The target is the IIAB subunit of a PTS mannose transporter from Leptotrichiaceae, or possibly one domain of it. Its binding site combines a largely hydrophobic helical surface with neighbouring loops and a patch of basic side chains.

Target sequence: MKTENNINLGKVIKLNLIKSHTEAADKKDIITQLTDLLYREKCISEKESFINDVFLREEEGSTGLSQGIAIPHGKSKSVKKTSIAIATLKNQIFWEEPDEHVEVVILFAVQDKDVETTHILLLQQVAIMLADEEFIDSIKKSKTKNEIYSLFVNRKNFKED

The starting design is a 63-residue minibinder that meets the site with its second and third helices: MSDDFDEEDDDDEDDPEELMEKIFELEGAVIAMEENGDGDDDDWDAIERLLIAYLKELLRKMR

Predicted starting complex, target first:
Amino acid sequence: MKTENNINLGKVIKLNLIKSHTEAADKKDIITQLTDLLYREKCISEKESFINDVFLREEEGSTGLSQGIAIPHGKSKSVKKTSIAIATLKNQIFWEEPDEHVEVVILFAVQDKDVETTHILLLQQVAIMLADEEFIDSIKKSKTKNEIYSLFVNRKNFKED
Amino acid sequence: MSDDFDEEDDDDEDDPEELMEKIFELEGAVIAMEENGDGDDDDWDAIERLLIAYLKELLRKMR
Repeated sequence: MKTENNINLGKVIKLNLIKSHTEAADKKDIITQLTDLLYREKCISEKESFINDVFLREEEGSTGLSQGIAIPHGKSKSVKKTSIAIATLKNQIFWEEPDEHVEVVILFAVQDKDVETTHILLLQQVAIMLADEEFIDSIKKSKTKNEIYSLFVNRKNFKED
Repeated sequence: MSDDFDEEDDDDEDDPEELMEKIFELEGAVIAMEENGDGDDDDWDAIERLLIAYLKELLRKMR
């Protein structure tokens, strides 16, 4: 049964919000790097306020998943345009939950004025994609941000058949 | 509403197909809550946490 979730990922994901095969020292470093992308793309108006909001949410329950993936998210007044920033890492970094090591970070920046429905549905749509082991493997094997972008935005190859 | 059904006898909650169904059901709950004007901030936070919890368990079981 096809989902009726109509969020267009092409409107929340852009090439300039993707970093592939990058290095990060720790969780704060990669969140900061992705926040810098969001700021440069004018998706957020203040970096420190947004980073603080992401860590406040993380402290209520880590967003580290299995298979080396984390999905941190910040709902913040600093967000001007709901967006997703994505990084793949050269080396795994620690994400507390427990002994989780992460190599793929998907950071959600959500406008404070968006209805709660939009926030949950965006998370759900990405969650459904992550439930596909081939999708996860393809992200980890990607060598360019163009490959990562295509995996998220051009989904018809997974569902047409 | 009967709380006894929520004790649940689901001895196989770690089944990936069942976790996926629970994730899909959250979409319906979210839409119904929005349409009825139900739900306060705590209700929305609980749904988000359930979604993350189901996804964490799903990805753990997929290996």

All structures and outcomes here are computational predictions, not experimental measurements. Each variant is built on the best design so far, called the baseline, and compared with it.

## F24A+E34Q

On the binder's helix 2, F24 rests on target I128, and E34 hydrogen-bonds to target T117. How does F24A+E34Q fare against the baseline? About equally in the prediction, so neither edit is kept. A24 only grazes target Q124, and Q34 touches T117 without the hydrogen bond. The old contacts may be dispensable, or offset by gains such as a salt bridge from binder E48 to target K75.

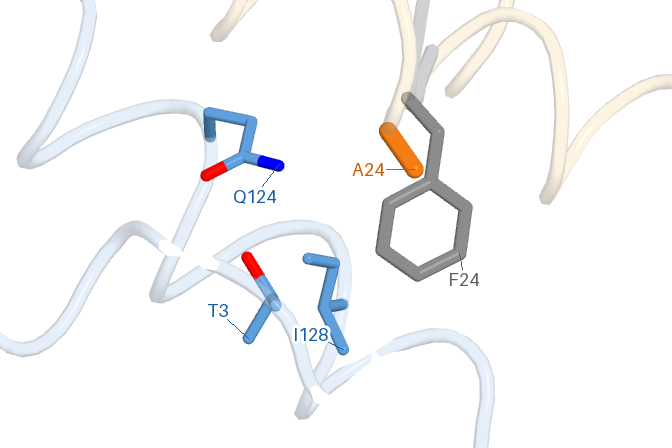
F24A is shown with the old side chain in gray, the new one in orange, and target T3, Q124 and I128 in blue. These views use one predicted model apiece and draw its polar contacts as dashes; the text goes by what most predictions agree on, which may be fewer bonds.

## E27L+R63E

Binder E27, on helix 2, hydrogen-bonds to the backbone of target N5 and touches L121, while the binder's terminal R63 lies against target Q67. Does E27L+R63E weaken predicted binding? Yes, it does, and the baseline stays. The variant cannot be placed reliably on the target. Leucine's inability to make the hydrogen bond may matter, but so may the charge reversal.

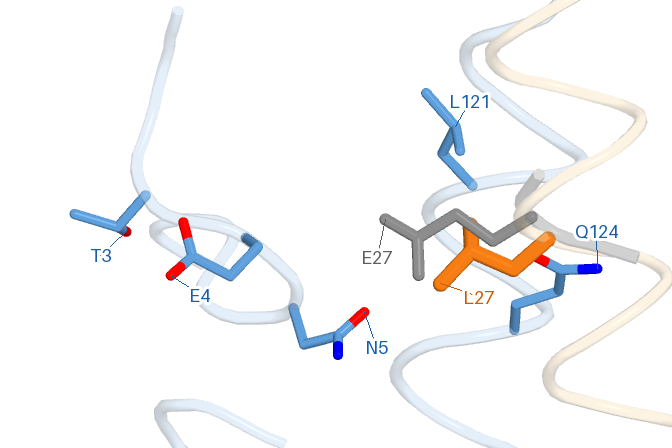
E27L is shown with target N5, L121 and Q124.

## E48Q

On helix 3, binder E48 forms a salt bridge with target R57, hydrogen-bonds to H73 and touches I120. Does E48Q make this a weaker binder? Yes, it is predicted to be weaker, and E48 stays. Glutamine still touches H73 and I120, but its hydrogen bond now goes to R57 and the salt bridge is gone. Since the shape hardly changes, charge probably matters here.

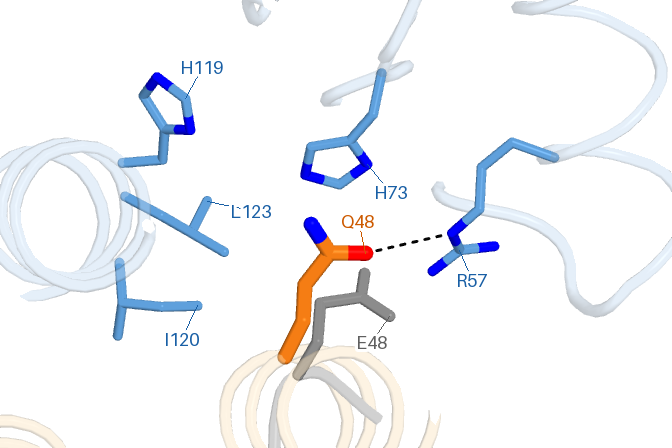
E48Q is shown with target R57, H73 and I120.

## E27D+W44Y

Binder E27 reaches target N5 and L121, while W44, on the binder's helix 3, lies against target E116 and T117. Can E27D+W44Y be regarded as beneficial? Yes, predicted binding improves, and this becomes the baseline. The shorter D27 meets target Q124, and Y44 touches E116 and I120. Binder D45 and E48 both gain salt bridges to target K75. Smaller side chains may let the binder settle toward the basic patch, though neither edit can be credited alone.

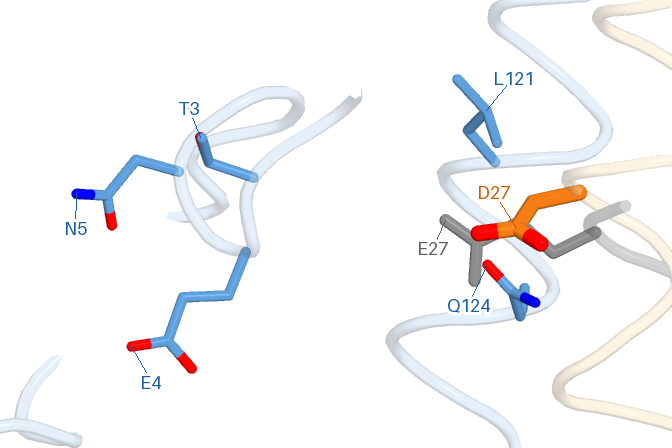
E27D is shown with target N5, L121 and Q124.

## K56R

Binder K56, on helix 3, hydrogen-bonds to the backbone of target S62 and leans on L65. How does K56R compare with the baseline? It is predicted to fare better and is carried forward. Arginine keeps those contacts and also bonds to the backbone of target G64. Its broad guanidinium group probably suits this loop by reaching several carbonyl oxygens at once.

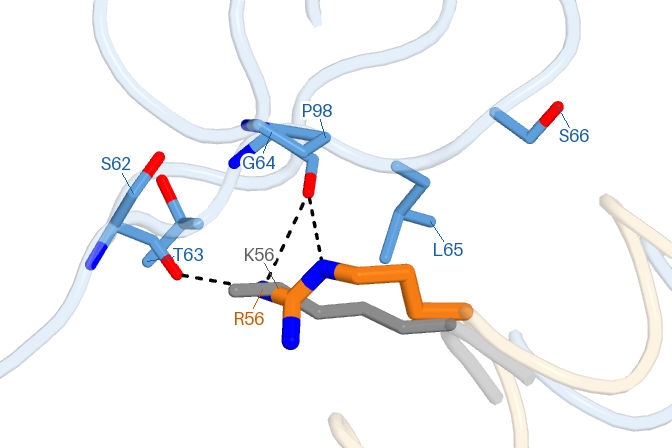
K56R is shown with target S62, G64 and L65.

## E25Q

Binder E25 sits on helix 2 without lasting target contact. Does E25Q weaken binding? No, predicted binding looks unaffected, and the baseline stays. Glutamine also remains clear of the target, which may explain the result, although binder D27 picks up a contact with target E4.

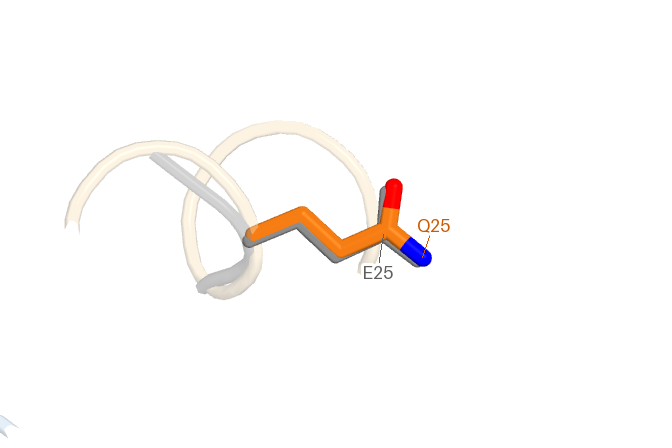
E25Q is shown with no target residue near enough to draw.

## E48V

Binder E48 now pairs with target R57 and K75, hydrogen-bonds to H73 and touches L123. Does E48V make this a weaker binder? Yes, far weaker in the prediction, so it is dropped. No dependable bound arrangement emerges. Short, nonpolar valine presumably lacks both the reach and the charge that the basic patch calls for.

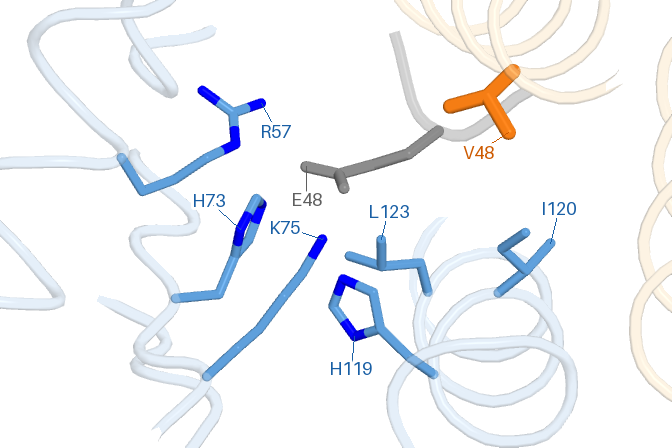
E48V, laid onto the earlier design's pose, is shown with target R57, H73 and K75.

## R56V

Binder R56 bonds to the target backbone at S62 and G64 and rests on L65. Is R56V beneficial for engaging the target? No, it is predicted to be detrimental, and R56 stays. Valine touches target L65 and P98, but its side chain cannot donate hydrogen bonds. Nonpolar contact alone seems a poor substitute at this loop.

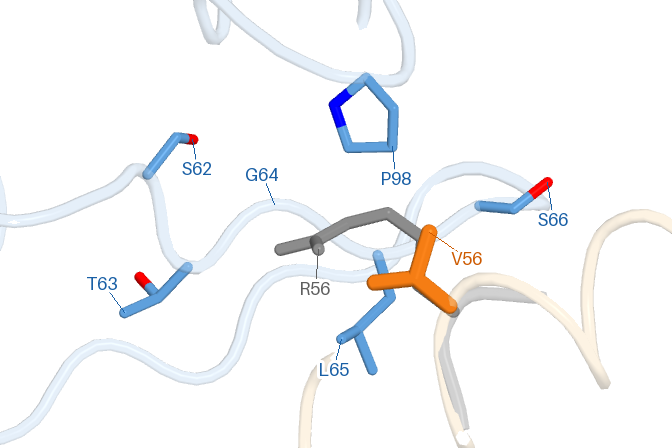
R56V is shown with target S62, G64, L65 and P98.

## F24M+L59Y

The side chain of binder F24 touches target M1 and I128, while L59, on the binder's helix 3, lies against target L65 and S66. How does F24M+L59Y fare? Worse in the prediction, so neither edit is kept. Yet M24 adds target K2, T3 and F158 to its neighbours, and Y59 reaches I69, L130 and I136, bonding to the L130 backbone. These broader contacts do not explain the loss.

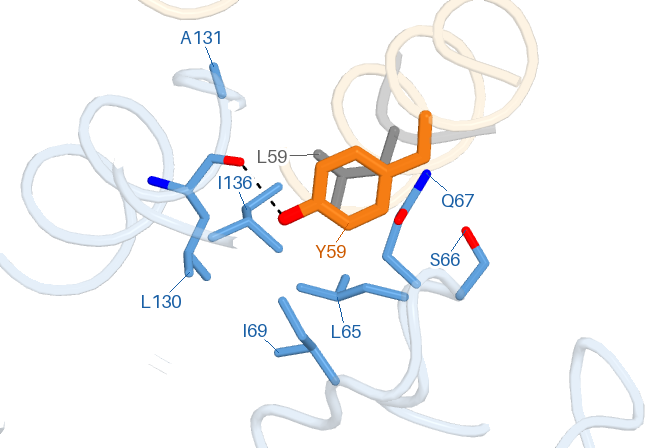
L59Y is shown with target L65, I69, L130 and I136.

## E21D+R63W

Binder E21, on helix 2, has no persistent target partner, while R63 touches target Q67 and here forms a salt bridge with E100. Does E21D+R63W weaken predicted binding? Yes, by a large margin, and the baseline stays. D21 remains out of contact, and W63 retains only Q67. Losing the salt bridge while adding a bulky ring may be costly, but aspartate could also destabilize helix 2.

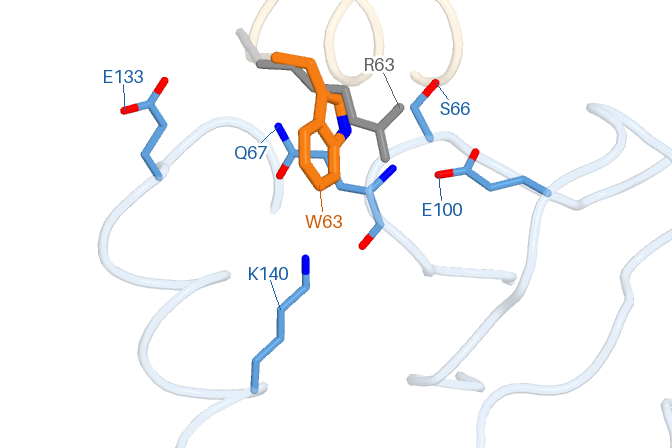
R63W is shown with target Q67 and E100.

## M20F

On helix 2, binder M20 rests against target A131. Does M20F make this a weaker binder? No, computed binding is essentially unchanged, and M20 stays. The ring touches target I128 as well as A131, so this nonpolar surface appears to accept either hydrophobic side chain.

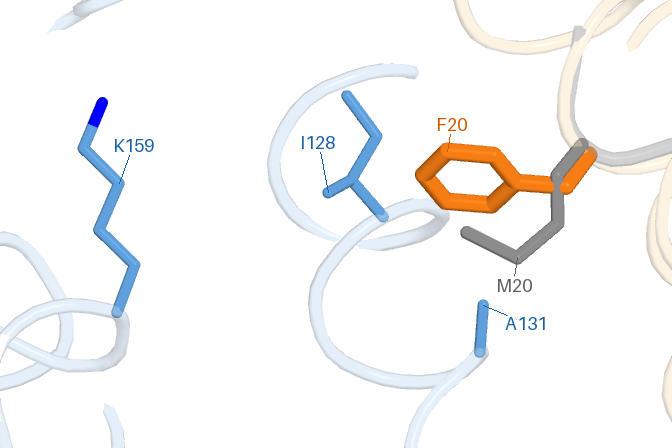
M20F is shown with target I128 and A131.

## E48T

Binder E48 holds target R57 and K75 through salt bridges and H73 through a hydrogen bond. Can E48T be regarded as beneficial? No, it is predicted to be highly detrimental and is dropped. Threonine merely brushes target H73, H119, I120 and L123. Together with glutamine and valine, it suggests that both length and negative charge matter.

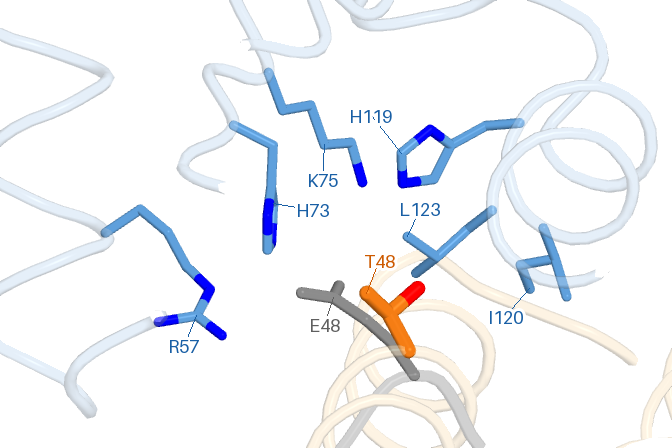
E48T is shown with target R57, H73 and K75.

## I47V

Binder I47, on helix 3, sits against target I120. How does I47V fare against the baseline? About equally in the prediction, so I47 stays. Valine still reaches I120, which probably makes the missing carbon unimportant. Binder R49 gains a hydrogen bond to the backbone of target E60, without evident benefit.

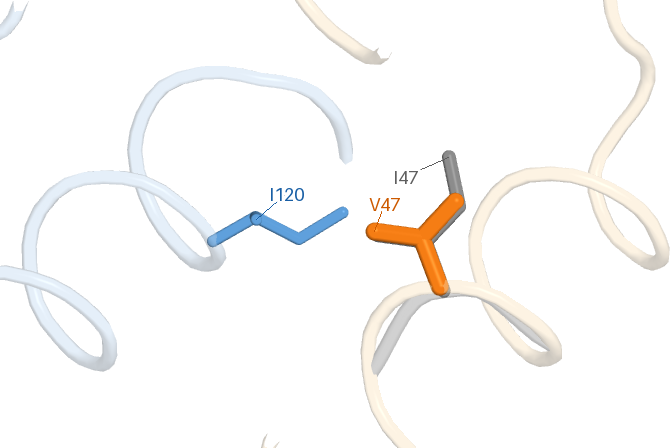
I47V is shown with target I120.

## L26I

On helix 2, binder L26 only skims target Q124. Does L26I weaken binding? No, it is predicted to strengthen it, and the edit joins the baseline. Isoleucine settles against Q124, and binder D27 gains a hydrogen bond to that same residue. Moving the side chain's branch nearer the backbone may improve the fit around this glutamine.

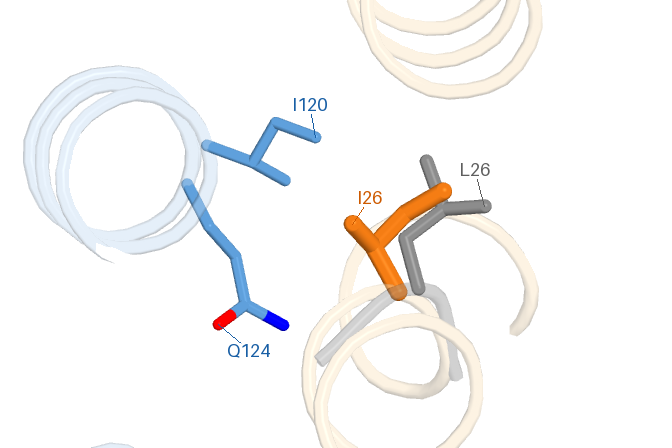
L26I is shown with target I120 and Q124.

## R63Q

In this baseline, binder R63 contacts only target Q67. Does R63Q make this a weaker binder? No, modelled binding is about the same, and R63 stays. Glutamine preserves the contact, suggesting that a neutral, polar side chain is enough here.

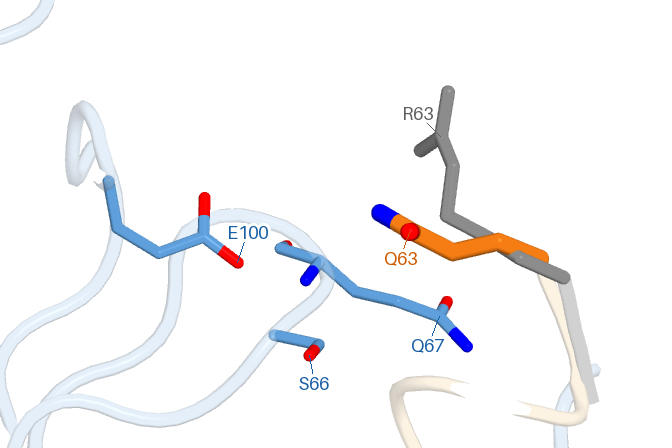
R63Q is shown with target S66, Q67 and E100.

## I47V with I26 in place

Binder I47 still touches target I120. Is I47V beneficial now that the baseline carries I26? No, it is predicted to be inconsequential and is not kept. Valine again maintains the contact, so either branched side chain seems adequate.

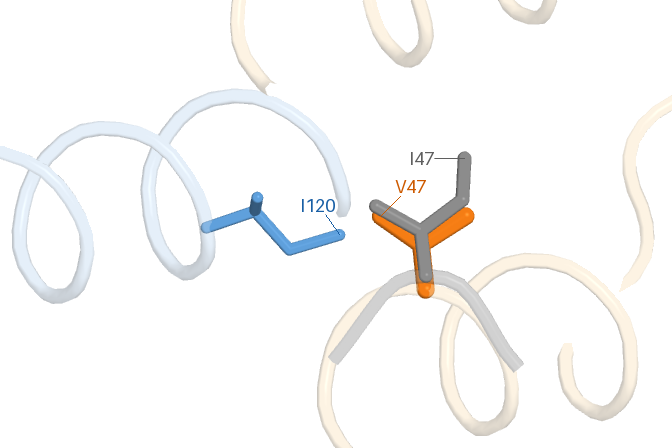
I47V is shown beside target I120.

## I52M+R63Q

Binder I52, on helix 3, leans on target L123, and binder R63 on target Q67. How does I52M+R63Q fare? Predicted binding is about equal, and the baseline stays. Q63 keeps its contact, and the longer M52 adds target T63 and I71. Meanwhile binder E48 loses its links to target K75 and H119, so gains and losses may cancel.

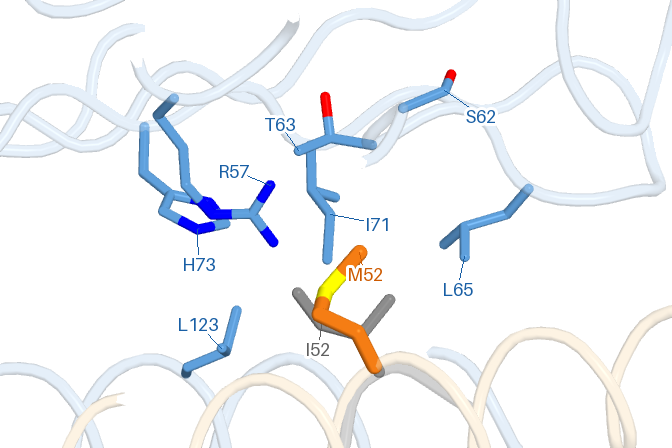
I52M is shown with target T63, I71 and L123.

## D27N+L59T

Binder D27 now hydrogen-bonds to target T3 and Q124 and to the backbone of E4 and N5. Binder L59 rests on target L65 and S66. Does D27N+L59T weaken predicted binding? Yes, greatly, and both edits are dropped. N27 gives up those bonds and touches only target L121, while T59 bonds to the S66 backbone but leaves L65. Binder E48 also loses target H119. The broken polar network, the lost hydrophobic contact, or both could be responsible.

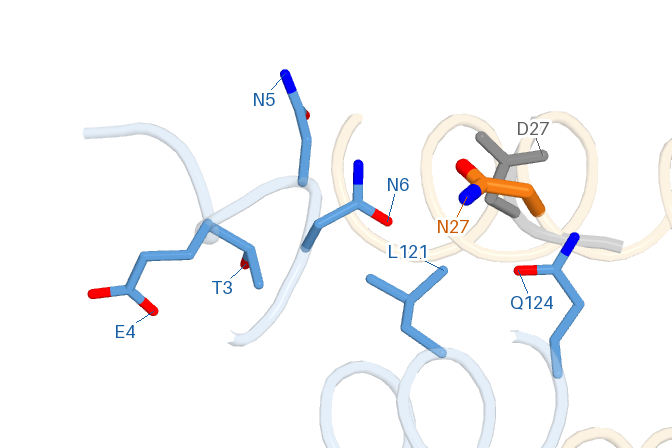
D27N is shown with target T3, E4, N5, L121 and Q124.

## E13T+R63Q

Binder E13 lies in a loop with no regular target contact, and R63 touches target Q67. Does E13T+R63Q make this a weaker binder? No, predicted binding is about unchanged, and the baseline stays. T13 remains unengaged and Q63 keeps Q67, which probably explains the tie, although binder D27 no longer rests against target N5.

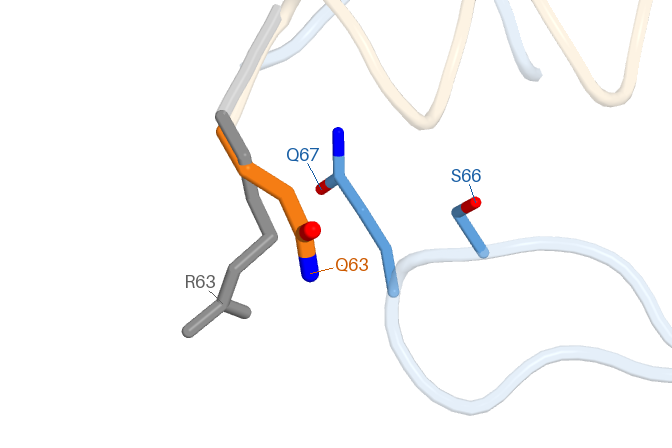
R63Q is shown with target S66 and Q67.

## What the target asks of a binder

The best design carries L26I+E27D+W44Y+K56R. It is predicted to bind far better than the start, and its interface is modelled with confidence.

Final sequence: MSDDFDEEDDDDEDDPEELMEKIFEIDGAVIAMEENGDGDDDDYDAIERLLIAYLRELLRKMR

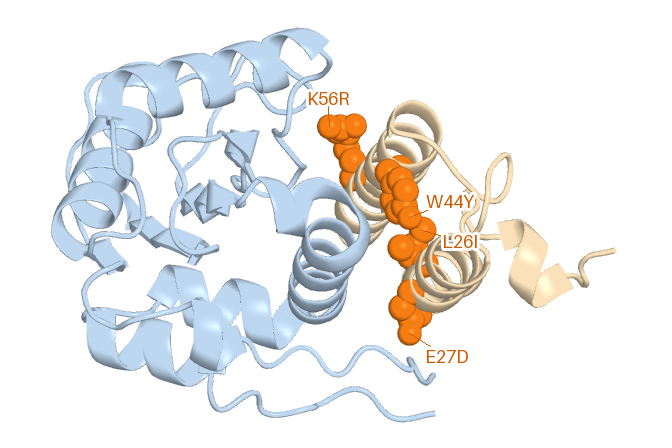
The final complex is shown with the target in pale blue, the binder in pale orange, and side chains that differ from the start as orange spheres.

The predictions most clearly favor glutamate at binder position 48, long enough and suitably charged to engage target R57, H73 and K75. They also favor arginine at 56, donating hydrogen bonds to the target backbone at S62 and G64, and isoleucine at 26, against target Q124. Aspartate at 27, facing the target's N-terminal loop, and tyrosine at 44, by target E116 and I120, are favored as a pair.

Around these positions, binder V30, L51, L55 and L58 cover nonpolar target residues including I120, L123, L130 and A131, though no edit tests them. There appears to be room for phenylalanine at binder position 20, valine at 47, methionine at 52 and glutamine at 63.

The predictions argue against neutralizing or shortening binder E48, and against valine at 56. More tentatively, since these edits come only in pairs, they discourage removing the acid at 27, replacing L59 with tyrosine or threonine, and putting glutamate or tryptophan at 63. Overall, they favor well-placed charges and hydrogen bonds around a hydrophobic face over simply touching more of the target.